Scientist: The target is UPF0102 protein SAMN04490355_1003175, from the Terrabacteria group.

Target sequence: MNTSKVGDIGEQAAANYLYDAGYEIVERKYRSKIGEIDIIARIKNVLVFIEVKTRRNTTYGFPAEAVTYRKQQKIINTASCYLQYIHNTNIHCRFDVIEVYLTGNNKITCNHIANAFMR

Starting minibinder: MPRAVFRERARNRRGRPVYLVVRRDENIWEYYIATPREARRLKRRPLPRRVRRFLRRLLELLE

Backbone model:
Amino acid sequence: MNTSKVGDIGEQAAANYLYDAGYEIVERKYRSKIGEIDIIARIKNVLVFIEVKTRRNTTYGFPAEAVTYRKQQKIINTASCYLQYIHNTNIHCRFDVIEVYLTGNNKITCNHIANAFMR
Amino acid sequence: MPRAVFRERARNRRGRPVYLVVRRDENIWEYYIATPREARRLKRRPLPRRVRRFLRRLLELLE
């Protein structure tokens, strides 16, 4: 299974998790001139910008690699573009990470980290 | 969110029974394909339609 298909499976798993957890998915693969956001979702009155990290590592105990500061800044700036695009800067927003682990070729685990980083 | 387990019977490409499983535990949710032996102690609760489609596609990719 190539890297592109692994990422697509991971993003779909994260989307399924979000739907089942009561989120409304607003956008997938939102792109601006300065960056990309994997999933934009809403829960109650909160707009959530979500980075999906997919791993195929089957060894337990490895720490998840954090979203780098540079990547965080790109996501934050892209979210600002989105908020301007929808003309709504008065909405509460949040930045989350969903880690997706593909284990033993038959198991997918989603670990949702709410408020993973902040502006 | 409370802990919950859902399962649904299916057949793999070779016709053998397998189970499509979702395990929900707060912020960690697992989606997997189980053997009948692994599924024996899981409660029989139907999968949400969207999750069923996802797990069936996963089964096809793994075979």

Colleague: All structures and outcomes here are computed predictions, with nothing confirmed by experiment.

Scientist: What does changing binder tryptophan 29 to isoleucine do?

Colleague: Trp29, on the third strand, rests against target Tyr17, Asp20 and Ala21 and pairs backbones with Cys110. The mutation comes out ahead in the prediction and becomes the reference, the design to build on and compare against. Ile29 keeps the pairing and touches Tyr17 and Cys110, while binder Met1 gains Tyr17 and Asp20, perhaps using the freed space.

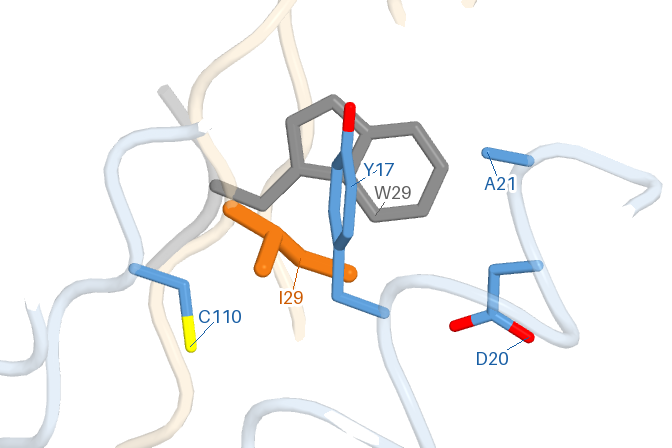
Tryptophan 29 (gray) to isoleucine (orange), with target Tyr17, Asp20, Ala21 and Cys110 in blue. Only one of the repeated predictions is pictured each time, with dashes for its possible hydrogen bonds; a bond that most other predictions lack is treated as absent in the text.

Scientist: And isoleucine 29 to serine, at those Tyr17 and Cys110 contacts?

Colleague: Serine comes out ahead and is carried forward. It keeps only the backbone pairing, but binder Arg24 gains a salt bridge to target Asp20. A small side chain probably leaves room for that.

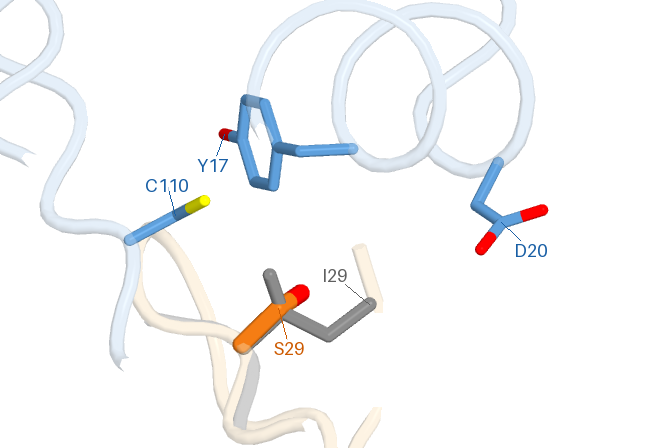
Isoleucine 29 to serine, with target Tyr17, Asp20 and Cys110.

Scientist: What about asparagine 27 to glycine, serine 29 to tryptophan, glutamate 30 to aspartate and leucine 58 to tyrosine?

Colleague: On the target, Asn27 bonds to Asn111 and His112, Ser29 pairs with Cys110, Glu30 meets Lys107 and Thr109, and Leu58 touches Ile108. This round falls far behind. Gly27 keeps only backbone pairing, and Trp29 covers Tyr17, Asp20 and Ala21, which binder Met1 loses. Crowding may contribute, but no mutation is isolated.

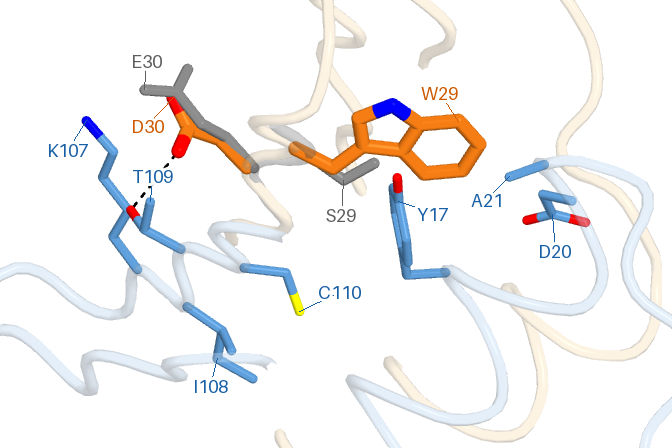
Serine 29 to tryptophan and glutamate 30 to aspartate, with target Tyr17, Asp20, Lys107 and Thr109.

Scientist: How about arginine 24 to asparagine, asparagine 27 to leucine, arginine 50 to leucine and leucine 61 to asparagine?

Colleague: Arg24 bridges to target Asp20, and Asn27 holds Asn111 and His112. From the binder's second helix, Arg50 touches target Asn16 and Tyr19, and Leu61 touches Ile9. The variant comes out far behind. Its placement is too uncertain to read contacts, though removing polar partners and a hydrophobic side chain could all hurt.

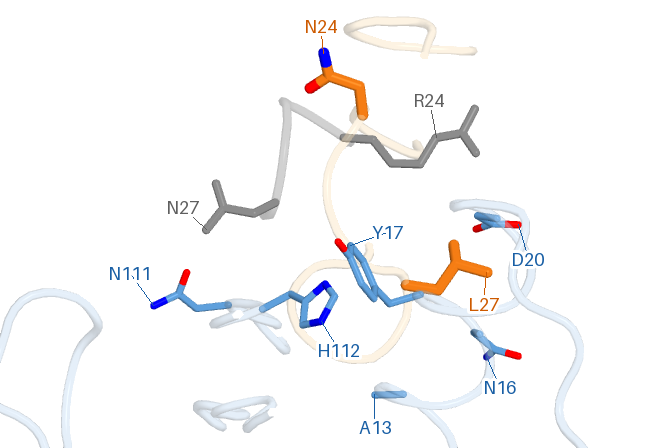
Asparagine 27 to leucine and arginine 24 to asparagine, overlaid on the earlier pose, with target Asp20, Asn111 and His112.

Scientist: And phenylalanine 54 to leucine?

Colleague: Phe54, on the second helix, lies against target Ile9, Gln12, Ala13 and Ile108. The prediction is about level, so the reference stays. Leucine keeps all but Ile9, which binder Arg57 picks up, possibly compensating.

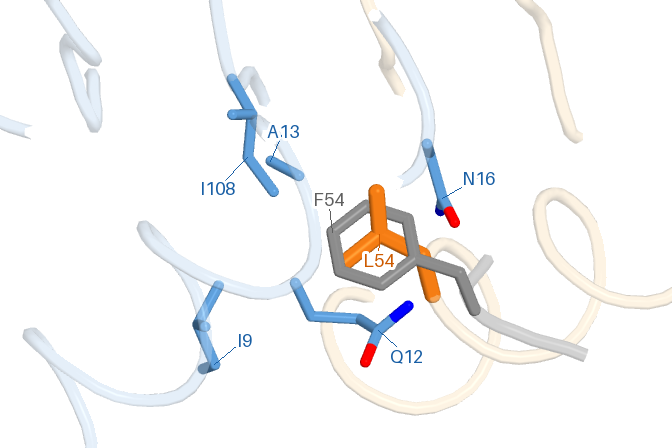
Phenylalanine 54 to leucine, with target Ile9, Gln12, Ala13 and Ile108.

Scientist: What about arginine 24 to lysine, on the second strand, at the bridge to target Asp20?

Colleague: It comes out behind. Lysine keeps the bridge, but binder Met1 loses target Tyr17, Asp20 and Ala21. Charge alone seems insufficient; arginine's broad tip may help organize this patch.

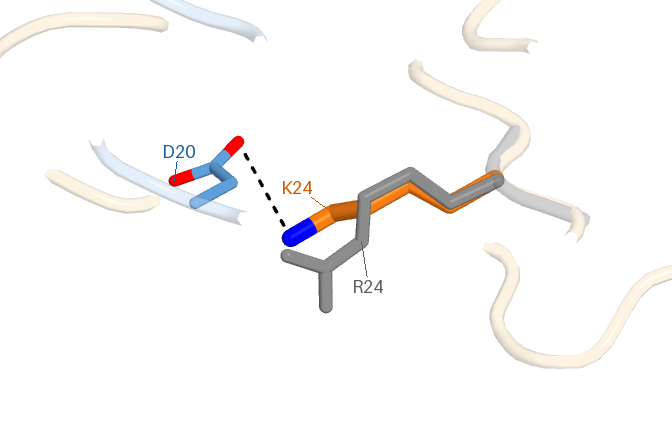
Arginine 24 to lysine, with target Asp20.

Scientist: How do glutamate 26 to tryptophan, serine 29 to threonine, tyrosine 31 to isoleucine and leucine 62 to serine fare?

Colleague: On the target, Glu26 grazes Tyr17, Ser29 pairs with Cys110, Tyr31 engages Asn16, Tyr17 and Ile108, and Leu62 touches Asn105 and Asn106. The set lands far behind. Ile31 still pairs with Ile108 but loses Asn16 and the hydrogen bond to Tyr17's backbone. Ser62 trades packing for a bond to Asn106. Either loss might matter.

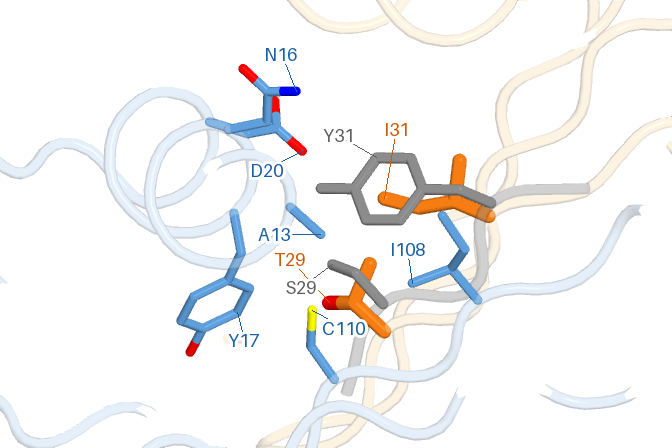
Tyrosine 31 to isoleucine and serine 29 to threonine, with target Asn16, Tyr17, Ile108 and Cys110.

Scientist: And arginine 50 to tyrosine, where it meets target Asn16 and Tyr19?

Colleague: The prediction puts it far behind. Tyrosine leaves Asn16, keeps Tyr19 and adds hydrogen bonds to target Asp20. Those may not repay losing a flexible, positive side chain near an acidic residue.

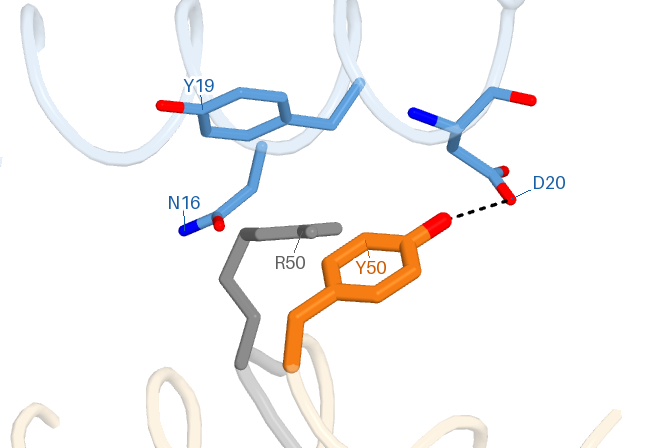
Arginine 50 to tyrosine, with target Asn16, Tyr19 and Asp20.

Scientist: What about tyrosine 32 to histidine?

Colleague: Tyr32, on the third strand, leans on target Lys107. The result is roughly even, and tyrosine stays. Histidine keeps Lys107 and adds Asn106, while binder Glu30 loses target Thr109, perhaps a balanced trade.

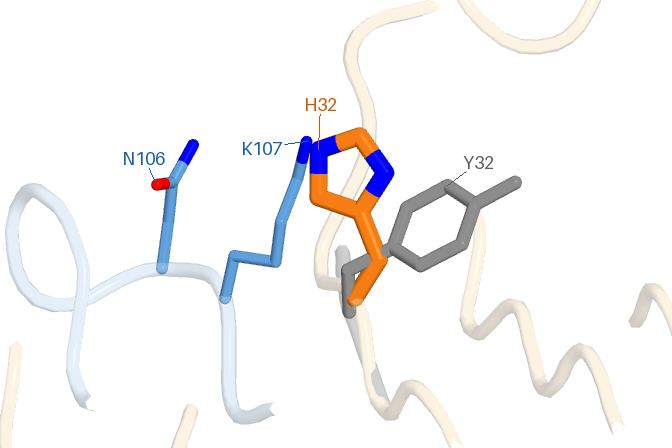
Tyrosine 32 to histidine, with target Asn106 and Lys107.

Scientist: And arginine 50 to phenylalanine, against target Asn16 and Tyr19?

Colleague: That comes out behind. Both contacts persist, so the cost may lie in the missing charge or the rigid ring.

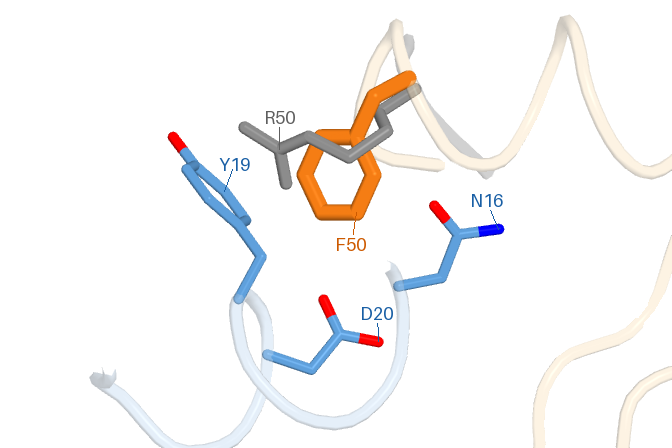
Arginine 50 to phenylalanine, with target Asn16, Tyr19 and Asp20.

Scientist: How about arginine 7 to isoleucine, isoleucine 28 to arginine, arginine 50 to histidine and glutamate 60 to arginine?

Colleague: Ile28 touches target Tyr60, and Arg50 meets Asn16 and Tyr19; binder positions 7 and 60 make no lasting contact. This round comes out ahead, and all four mutations enter the reference. Arg28 lies against target Thr109. His50 keeps both partners and hydrogen-bonds to Asp20, although binder Asn27 loses some bonds. Either new contact could help, but the credit can't be assigned.

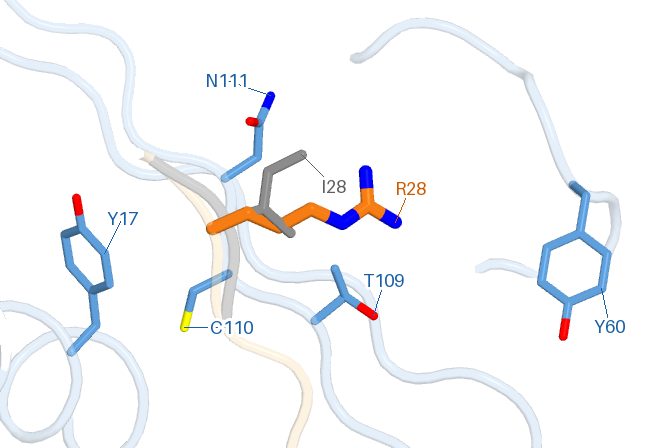
Isoleucine 28 to arginine, with target Tyr60, Thr109 and Asn111.

Scientist: Then arginine 28 to isoleucine, serine 29 to phenylalanine, leucine 61 to tyrosine and leucine 62 to tyrosine?

Colleague: Arg28 and Ser29 meet target Thr109 and Cys110; the leucines cover the target's Met1, Ile9, Asn105 and Asn106. The combination drops far behind. Ile28 and Tyr61 only brush the target. Phe29 occupies target Tyr17 and Asp20, where binder Met1 and Arg24 lose packing, suggesting crowding as one cause.

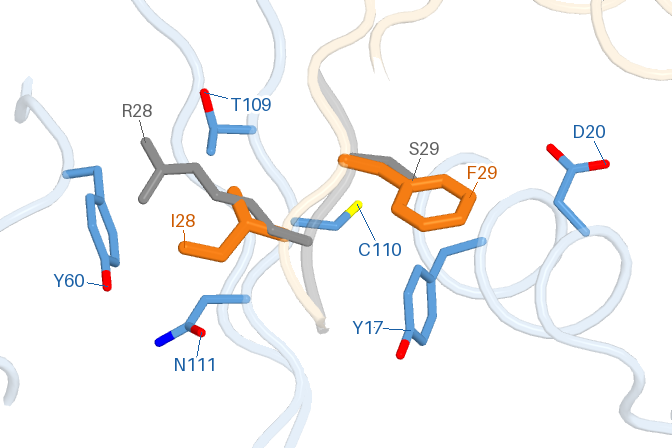
Serine 29 to phenylalanine and arginine 28 to isoleucine, with target Tyr17, Asp20, Thr109 and Cys110.

Scientist: What of alanine 10 to tyrosine, serine 29 to methionine, phenylalanine 54 to leucine and leucine 58 to tyrosine?

Colleague: Ala10 has no stable target partner, Ser29 pairs with Cys110, and Phe54 and Leu58 share target Ile108. This comes out far behind. Tyr58 reaches further, to target Ile9, Leu102, Thr103 and Asn106, but Met29 takes Tyr17 and Asp20 while binder Met1 loses them. Bulk at 29 is again a possible cause.

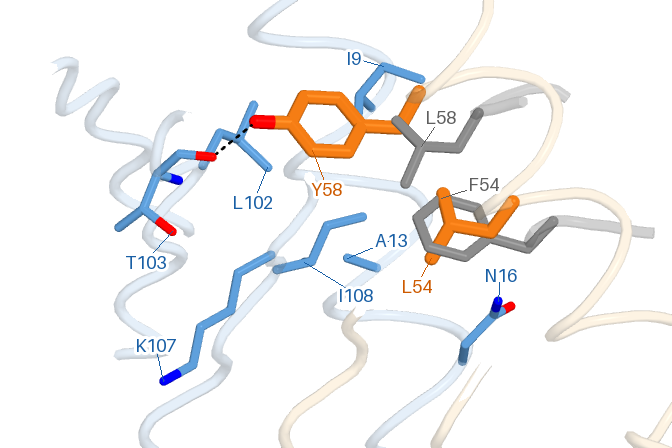
Phenylalanine 54 to leucine and leucine 58 to tyrosine, with target Ile9, Leu102, Thr103 and Ile108.

Scientist: And serine 29 to isoleucine alone, where the backbone pairs with target Cys110?

Colleague: It trails far behind in the prediction. Isoleucine adds packing against target Tyr17 and Cys110, yet binder Met1 loses Tyr17, Asp20 and Ala21. This supports the idea that room for neighbours matters more here than direct contact.

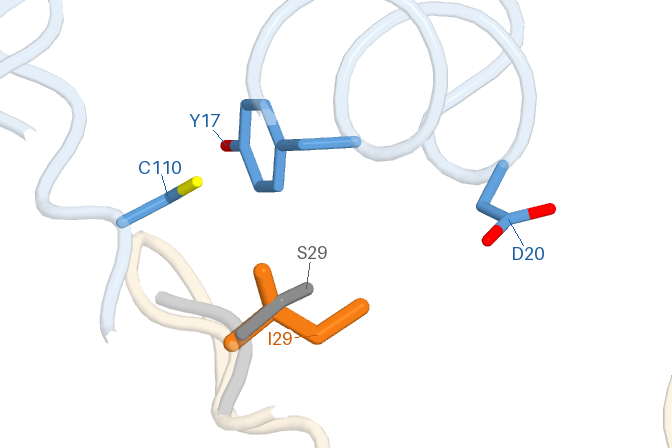
Serine 29 to isoleucine, with target Tyr17, Asp20 and Cys110.

Scientist: How about proline 2 to glutamate, arginine 28 to histidine, glutamate 38 to aspartate and arginine 45 to glutamate?

Colleague: Only Arg28 steadily touches the target, at Thr109. The variant comes out far behind. His28 makes just glancing contact, and binder Met1 loses its patch. Replacing the adjacent proline might loosen the binder's terminus, but that isn't tested alone.

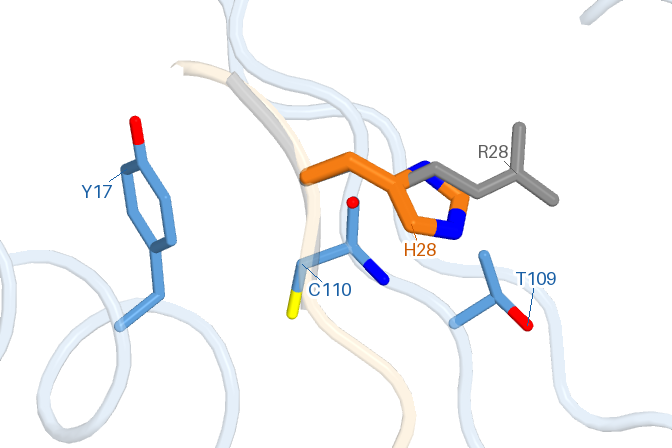
Arginine 28 to histidine, with target Tyr17, Thr109 and Cys110.

Scientist: And phenylalanine 54 to leucine in this reference?

Colleague: The ring still contacts target Ile9, Gln12, Ala13 and Ile108. This time leucine falls far behind. It loses Ile9 with no gain from binder Arg57, and binder Met1 loses its contacts too. The earlier tolerance apparently depends on the surrounding sequence.

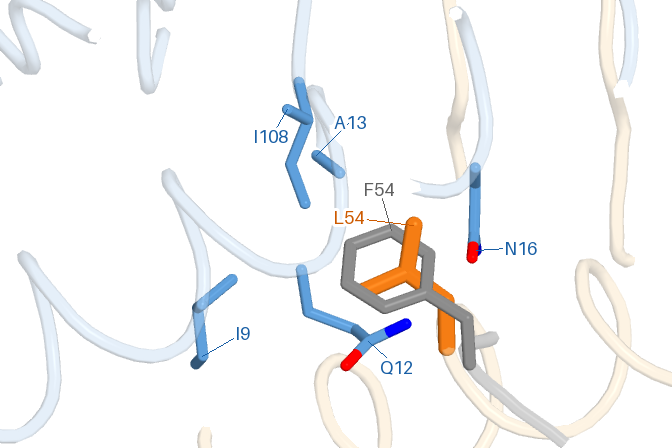
Phenylalanine 54 to leucine, with target Ile9, Gln12, Ala13 and Ile108.

Scientist: Which design is best overall?

Colleague: The one carrying Ile7, Arg28, Ser29, His50 and Arg60. It comes out far ahead of the start, with a confidently predicted interface.

Its sequence: MPRAVFIERARNRRGRPVYLVVRRDENRSEYYIATPREARRLKRRPLPRHVRRFLRRLLRLLE

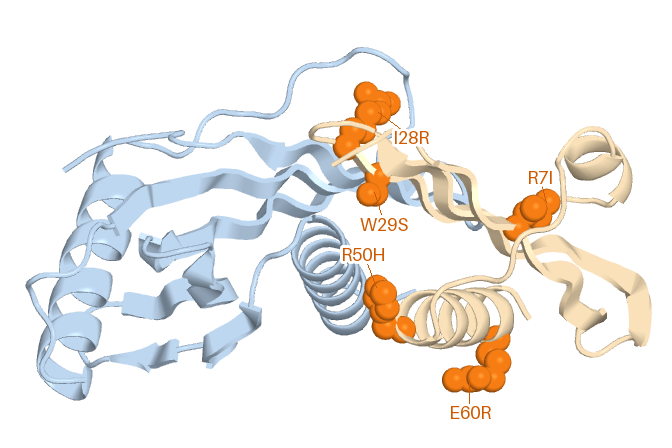
The final complex, with the target pale blue, the binder pale orange and changed side chains as orange spheres.

Scientist: So what does this target want from a binder?

Colleague: The predictions favor backbone pairing from binder positions 27, 29, 31 and 33 to target His112, Cys110, Ile108 and Asn106. They prefer little serine at 29, with binder Met1 and Arg24 engaging the patch around target Asp20, and Tyr31 bonding to Tyr17's backbone.

On the binder's helix, they favor Phe54 against target Ile9 and Ile108. Leucines 58, 61 and 62 extend that packing, though they, like Tyr31, are only changed in groups. Position 50 appears to suit arginine or histidine beside target Asn16 and Tyr19.

They disfavor bulk at 29, lysine at 24, phenylalanine or tyrosine at 50 and, in the best design, leucine at 54.